The target is bacterial Immunity protein 7.

Target sequence: MKHSWRITKYWQRTPEGYLGSPTEEWTDFSDVGKRVSIEDYLVVEDAYLDAIRRFCIGIGVESLRIQSLERRDSRGYHEGQSLDLYGIERVVRDVLRNVIWCKLVSDSAEVHFGYDYYMYVVSSVDAEAALAEADPLLNIEPFLSPYLPEMDE

Starting minibinder: GEEQRERQQRLLRHFLRFLSNMLARQRERDEGGDPDNEEQAESDREILLEHGAAMRRLGIHALEGTVAILLSGNTTAEVLSAAIAAAERVLAAV

Structure prediction before any mutation:
Amino acid sequence: MKHSWRITKYWQRTPEGYLGSPTEEWTDFSDVGKRVSIEDYLVVEDAYLDAIRRFCIGIGVESLRIQSLERRDSRGYHEGQSLDLYGIERVVRDVLRNVIWCKLVSDSAEVHFGYDYYMYVVSSVDAEAALAEADPLLNIEPFLSPYLPEMDE
Amino acid sequence: GEEQRERQQRLLRHFLRFLSNMLARQRERDEGGDPDNEEQAESDREILLEHGAAMRRLGIHALEGTVAILLSGNTTAEVLSAAIAAAERVLAAV
Repeated sequence: MKHSWRITKYWQRTPEGYLGSPTEEWTDFSDVGKRVSIEDYLVVEDAYLDAIRRFCIGIGVESLRIQSLERRDSRGYHEGQSLDLYGIERVVRDVLRNVIWCKLVSDSAEVHFGYDYYMYVVSSVDAEAALAEADPLLNIEPFLSPYLPEMDE
Repeated sequence: GEEQRERQQRLLRHFLRFLSNMLARQRERDEGGDPDNEEQAESDREILLEHGAAMRRLGIHALEGTVAILLSGNTTAEVLSAAIAAAERVLAAV
């Protein structure tokens, strides 16, 4: 796949040169109700979901499959499960909330999740125009996903 | 407590996933893949810096030497395999 972007809520680079947060920035769902209110968290979560929706629609992706599923739960997700856009959003929300972890994949697009709300989208087709319409609170930059190629089965 | 332990475990699992992908790419290069991948090396360096900082914030210090070796550019398949083994040992101890 030829195109890769990193999606974060971070705008400041640390002295070491990576996108980071101030010491007091929240970075995990367990911070909700402590370092961040549920109301403020939902604004950010909605922005991440909107970015994924715009990405998928903008490049004509109708489905993605769950790959490398971890922390299986009572929600009934399974490895290789095919998801439409509604299912994709539900899975992304669950990943952002630490319910599960997985990759979302197809022949033409992938979604990967790093630590601290680093998210990556990868595609065969250029998604720049679609991603440009995402919420301005998100910092979306060309960036090769560190999770390619997938090494696991 | 339990919440901090869970955060440490999630971080270490993410680090292991990252290292495993680095190793896979290095093995492909060793088997005749394209050795010129400066853009990927820049991405990997940024991720190493991020994970190193995150581990420090969560009180994980045992892998500081491992991260420093990788940041110095020593990323042979042997070094990456050793880094994975070290991270697995730390994860098991959390």

Every structure and every effect on binding described here is computed, not measured.

## Round 1: position 47

I47->V shortens a side chain on the binder's second helix that rests against target F143 and P146. The modelled interface improves greatly, and this variant becomes the incumbent. Valine keeps both partners, so the contacts leave the gain unexplained, though one carbon fewer may let the helix sit more comfortably.

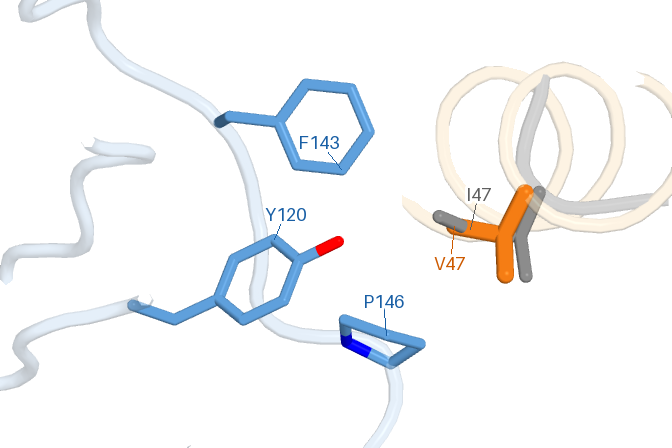
I47->V, with the old side chain gray, the new one orange, and target Y120, F143 and P146 blue. These views use one predicted model apiece and draw its polar contacts as dashes; the discussion ignores those that don't recur across predictions.

## Round 2: positions 7, 21 and 46

R7->K and N21->T on the first helix come with E46->A on the second. Binder R7 engages target T27, D28 and D31, N21 touches target Y147, and E46 pairs with target R6 and R13. The predicted loss is large. No reliable pose emerges, so the changes cannot be told apart.

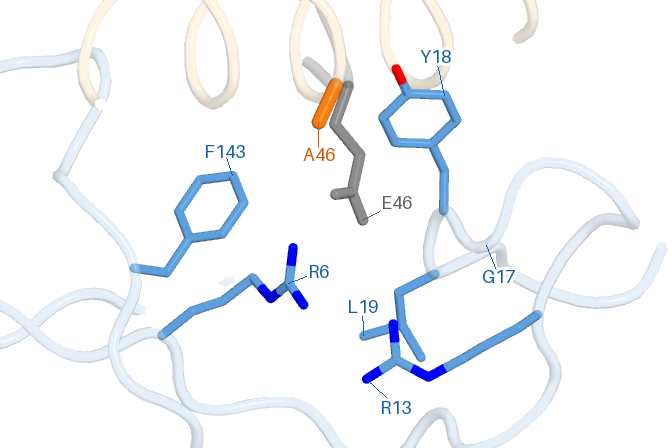
E46->A beside target R6, R13, Y18 and L19.

## Round 3: positions 10 and 17

R10->H and R17->H replace two first-helix arginines that form salt bridges to target D28 and E70 and lean on target N98 and W101, respectively. The pair is expected to reduce affinity. The binder shifts pose, putting both histidines against target Y115. Short and mostly neutral, histidine probably cannot sustain either salt bridge.

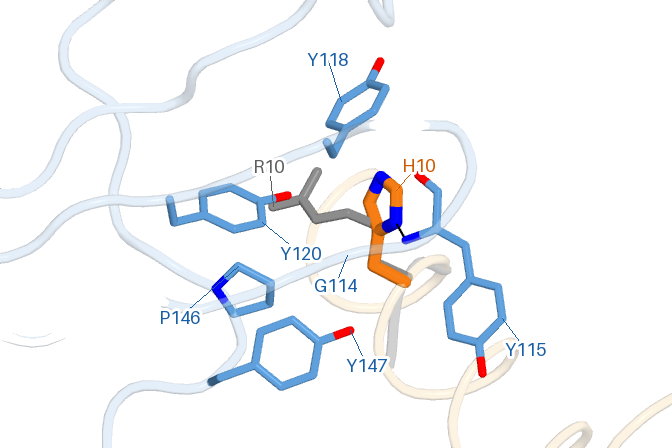
R10->H near target Y115 and Y118, with the old binder superimposed on the new pose.

## Round 4: position 46

E46->A alone removes a carboxylate that bridges target R6 and R13 and accepts a hydrogen bond from the target's L19 backbone. This is computed to be unfavorable. Alanine still touches target Y18 and F143, and nearby contacts rearrange, but apparently nothing compensates for the missing polar bonds.

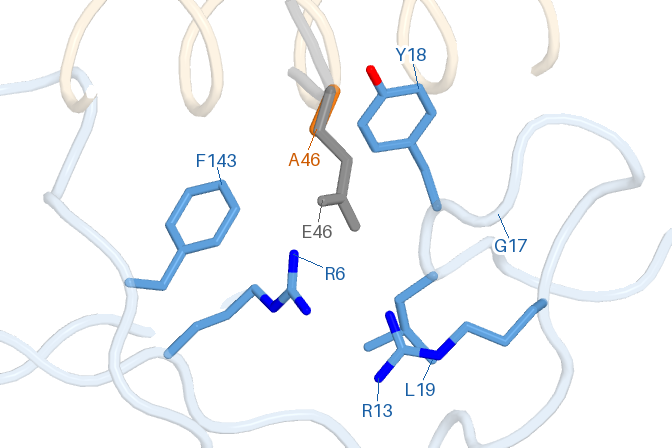
E46->A with target R6, R13, Y18, L19 and F143.

## Round 5: positions 7, 17 and 25

R7->V, R17->K and R25->D all lie on the first helix. The first two arginines pair with target D31 and E70, while R25 hydrogen-bonds to the target backbone at P146 and L148. The modelled interface deteriorates sharply. The binder cannot be placed with confidence, plausibly because this helix has lost too much positive charge for an acidic surface.

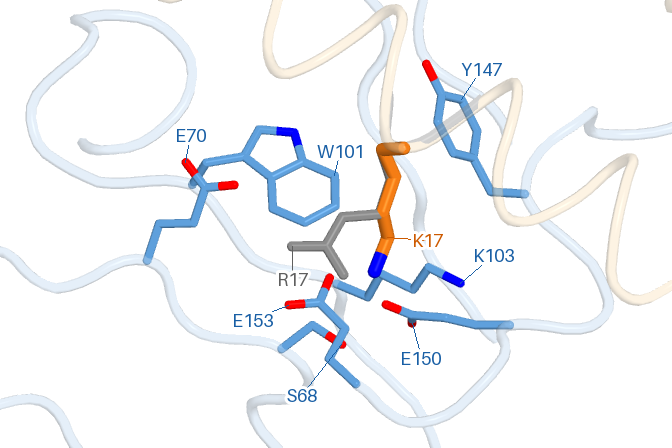
R17->K near target E70 and W101, with the variant superimposed on the earlier pose.

## Round 6: position 43

S43->M enlarges a small second-helix residue lying against target F143 and L144. The variant is predicted to bind much more weakly. Methionine retains only F143, and binder R25 loses its hold on target L148 and P149. The extra bulk may disturb how this whole target loop meets the binder.

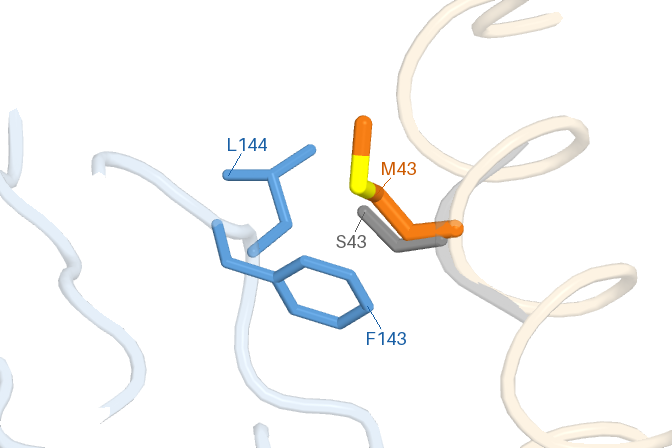
S43->M beside target F143 and L144.

## Round 7: position 7

R7->K alone replaces the arginine that hydrogen-bonds to target T27, touches D28 and pairs with D31. The result is a predicted loss. Lysine keeps both aspartate contacts but drops the bond to T27, suggesting that arginine's branched guanidinium group matters beyond its charge.

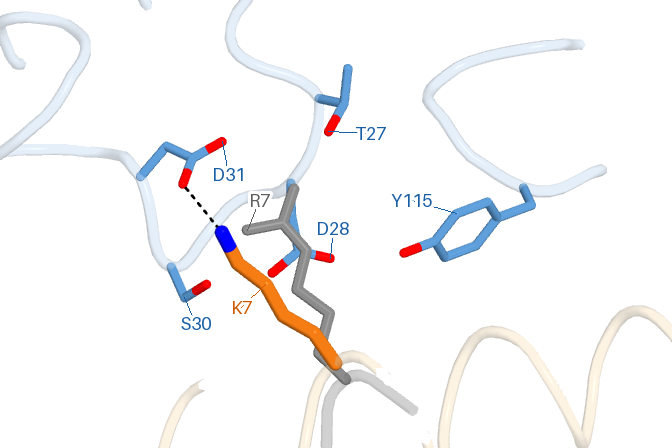
R7->K with target T27, D28 and D31.

## Round 8: positions 11, 25 and 39

L11->V trims a contact with target Y115, R25->A removes the arginine holding the target's P146 and L148 backbone, and E39->W enlarges a second-helix neighbor of target L144. Together they are expected to reduce affinity. Valine keeps Y115 and tryptophan spreads over target S4 and P142 to L144, but alanine makes no lasting contact. The added packing may not repay the lost hydrogen bonds.

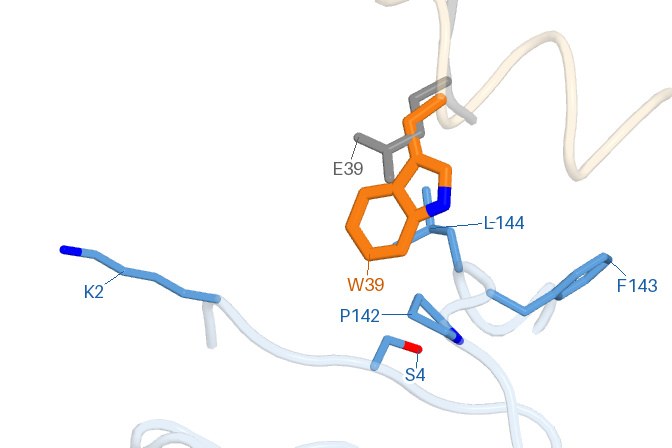
E39->W with target S4, P142, F143 and L144.

## Round 9: positions 3 and 10

E3->N and R10->L neutralize first-helix residues paired with target K34 and D28, respectively. The combination is computed to be strongly unfavorable. The binder adopts another pose, with both new side chains against target F143, so those salt bridges probably help set the helix's position.

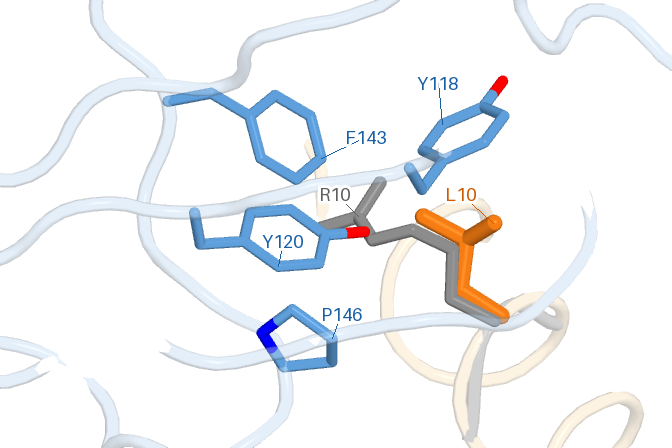
R10->L near target Y118 and F143, with the old binder superimposed on the new pose.

## Round 10: positions 14 and 17

H14->Y alters a first-helix residue nestled against target W101, G114 and Y115, while R17->T removes the partner of target E70. Predicted affinity is essentially unchanged, and the incumbent stays. Tyrosine additionally reaches target F113, and threonine touches target W101 and Y147. This aromatic packing may offset the lost salt bridge.

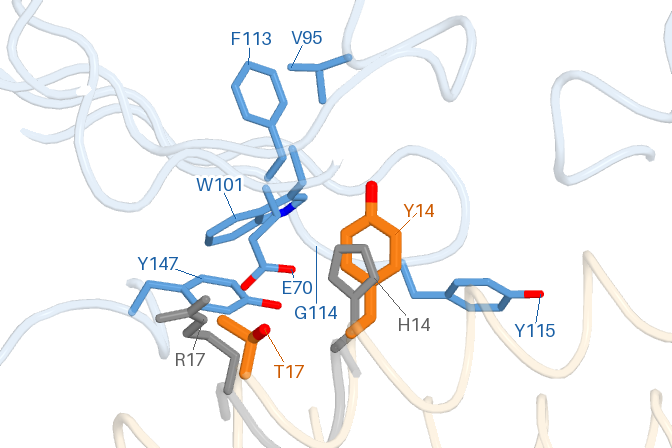
H14->Y and R17->T among target E70, W101, F113, Y115 and Y147.

## Round 11: positions 43, 50 and 51

S43->K, E50->P and H51->R all fall on the second helix. S43 adjoins target F143 and L144, E50 pairs with target R6 beside Y18 and Y118, and H51 grazes target Y115. A large predicted loss follows, with no dependable pose. Proline within a helix is a natural suspect, though it is not tested alone.

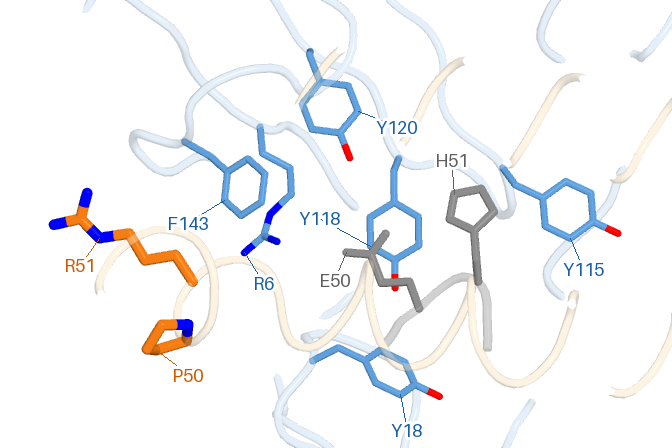
E50->P and H51->R near target R6, Y18, Y115 and Y118, with the variant superimposed on the earlier pose.

## Round 12: positions 24, 43 and 57

A24->Y changes a residue with no lasting target contact, S43->W the neighbor of target F143 and L144, and R57->N the partner of target D116. The computed effect is about neutral, and the incumbent remains. The pose differs, however: tryptophan meets the target's L49, E89, R90 and R93, and asparagine bonds to the target's E39. This gives no evidence that tryptophan fits the original site.

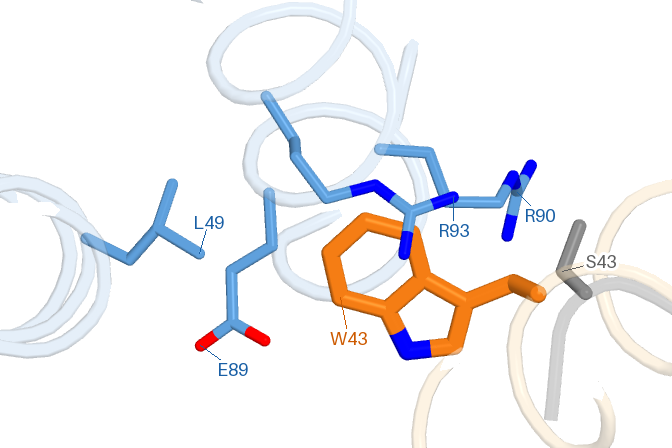
S43->W near target L49, E89, R90 and R93, with the old binder superimposed on the new pose.

## Round 13: position 46

E46->I puts a branched hydrocarbon in place of the glutamate held by target R6, R13 and L19. The modelled interface deteriorates markedly. Like alanine, isoleucine keeps only target Y18 and F143, and it presumably leaves the two arginines short of a countercharge.

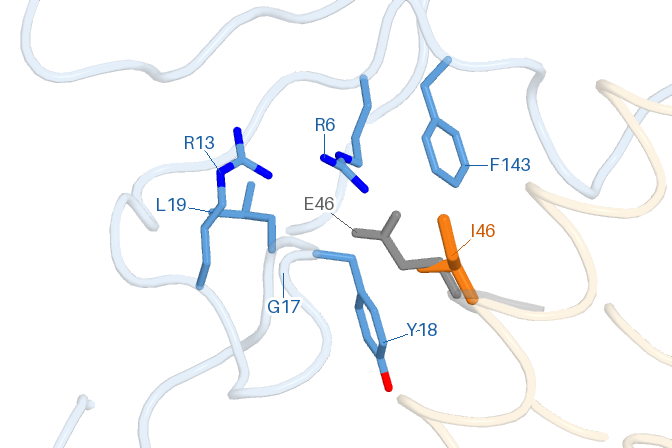
E46->I beside target R6, R13, Y18 and F143.

## Round 14: positions 7 and 46

R7->I and E46->W replace the binder's partners for target D31 and for target R6 and R13 with hydrophobic residues. Much weaker binding is predicted. No convincing pose is found, consistent with each helix losing a polar anchor.

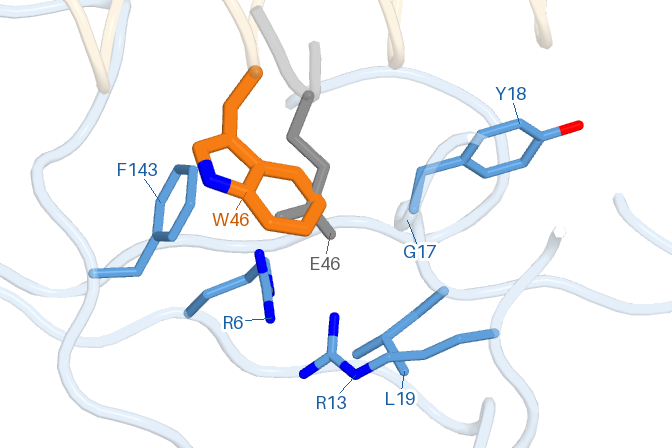
E46->W beside target R6, R13, Y18 and F143.

## Round 15: positions 21, 39 and 46

N21->A trims the neighbor of target Y147, E39->R reverses a charge beside target L144, and E46->I again removes the partner of target R6 and R13. The set is expected to enhance affinity, and all three changes enter the incumbent.

Alanine and arginine keep their predecessors' partners, isoleucine touches only target Y18 and F143, and binder R57 gains a hydrogen bond to target S21. Since E46->I alone is a large predicted loss, the benefit probably comes from one or both of its companions. The contacts do not show how.

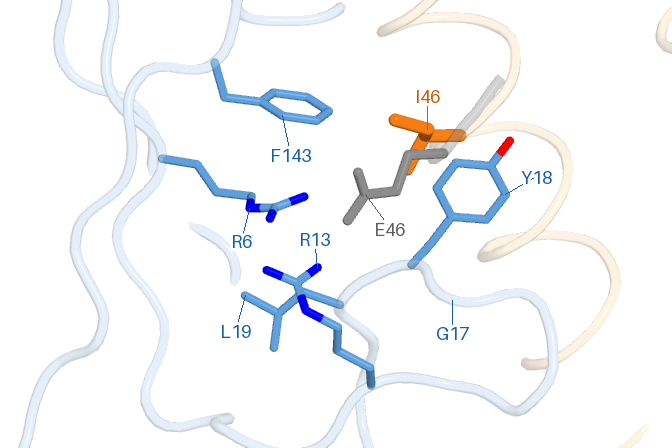
E46->I with target R6, R13, Y18, L19 and F143.

## Round 16: positions 32 and 46

G32->R adds a side chain at the end of the first helix, where glycine makes no lasting contact, and I46->E restores glutamate beside target Y18 and F143. The variant is predicted to bind more tightly and becomes the incumbent. R32 pairs with target D152, while E46 recovers target R6, R13 and the L19 backbone. Both supply complementary charges, and either could contribute.

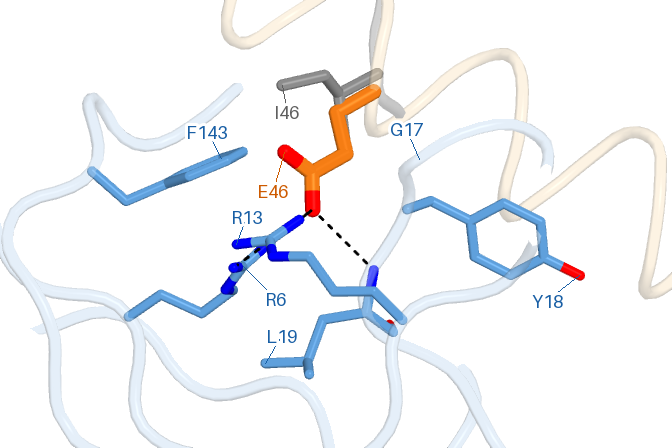
I46->E with target R6, R13, Y18 and L19.

## Round 17: position 25

R25->V replaces the arginine that bonds to the target backbone at P146 and L148 and lies along P149 and E150. The change is computed to be unfavorable. Valine keeps only P149, and binder Q40 loses its bond to the target's S145 backbone. This loop seems to need a long hydrogen-bond donor to reach its carbonyls.

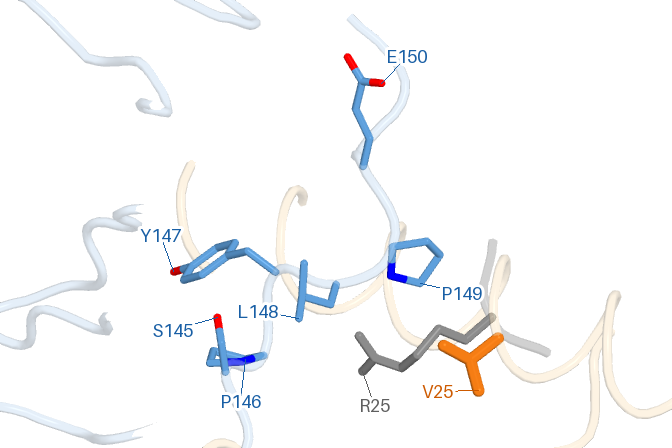
R25->V beside the target loop from S145 to E150.

## Round 18: positions 10 and 25

R10->L removes the partner of target D28, and R25->A removes the bonds to target P146 and L148. The predicted loss is large. Leucine only brushes the target, alanine makes no stable contact, and binder E50 ends up near the like-charged target D116. Losing polar attachments at two distant points probably loosens the first helix.

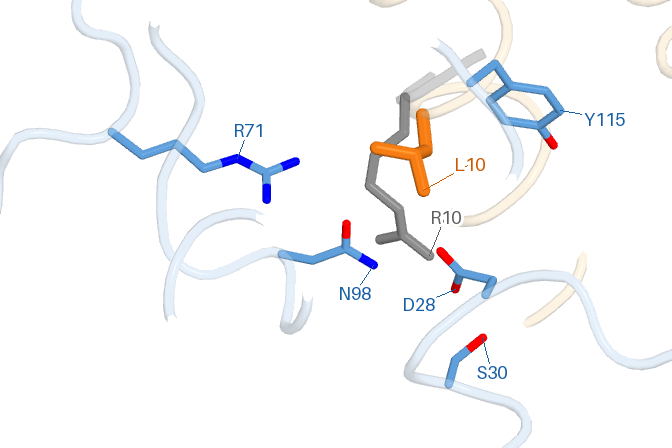
R10->L near target D28, N98 and Y115.

## The best design and what the target wants

The best of the series is the round 16 variant, carrying N21->A, G32->R, E39->R and I47->V. Its interface is modelled with confidence, and it is predicted to bind far more tightly than the start.

Final sequence: GEEQRERQQRLLRHFLRFLSAMLARQRERDERGDPDNERQAESDREVLLEHGAAMRRLGIHALEGTVAILLSGNTTAEVLSAAIAAAERVLAAV

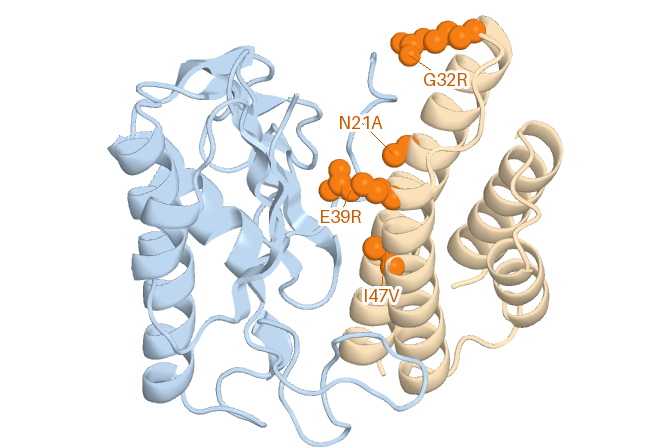
The final complex, with the target pale blue, the binder pale orange, and side chains that differ from the start as orange spheres.

The predictions favor an arginine-rich first helix. Single changes support binder R7 against target T27 and D31, and binder R25 against the backbone of target P146 and L148. Support for binder R10, R17 and R32, facing target D28, E70 and D152, comes only from combined changes, and R17 can give way to threonine when position 14 is tyrosine.

On the second helix, they favor glutamate at 46 to meet target R6 and R13, and compact residues against the target's F143 to P146 loop: serine at 43 and valine at 47. Binder A21 and R39 belong to the best design, but their separate contributions are unknown.

The predictions argue against replacing the charged anchors with hydrophobic residues, treating lysine as equivalent to arginine at 7, adding bulk at 43 in this pose and, less certainly, placing proline in the second helix.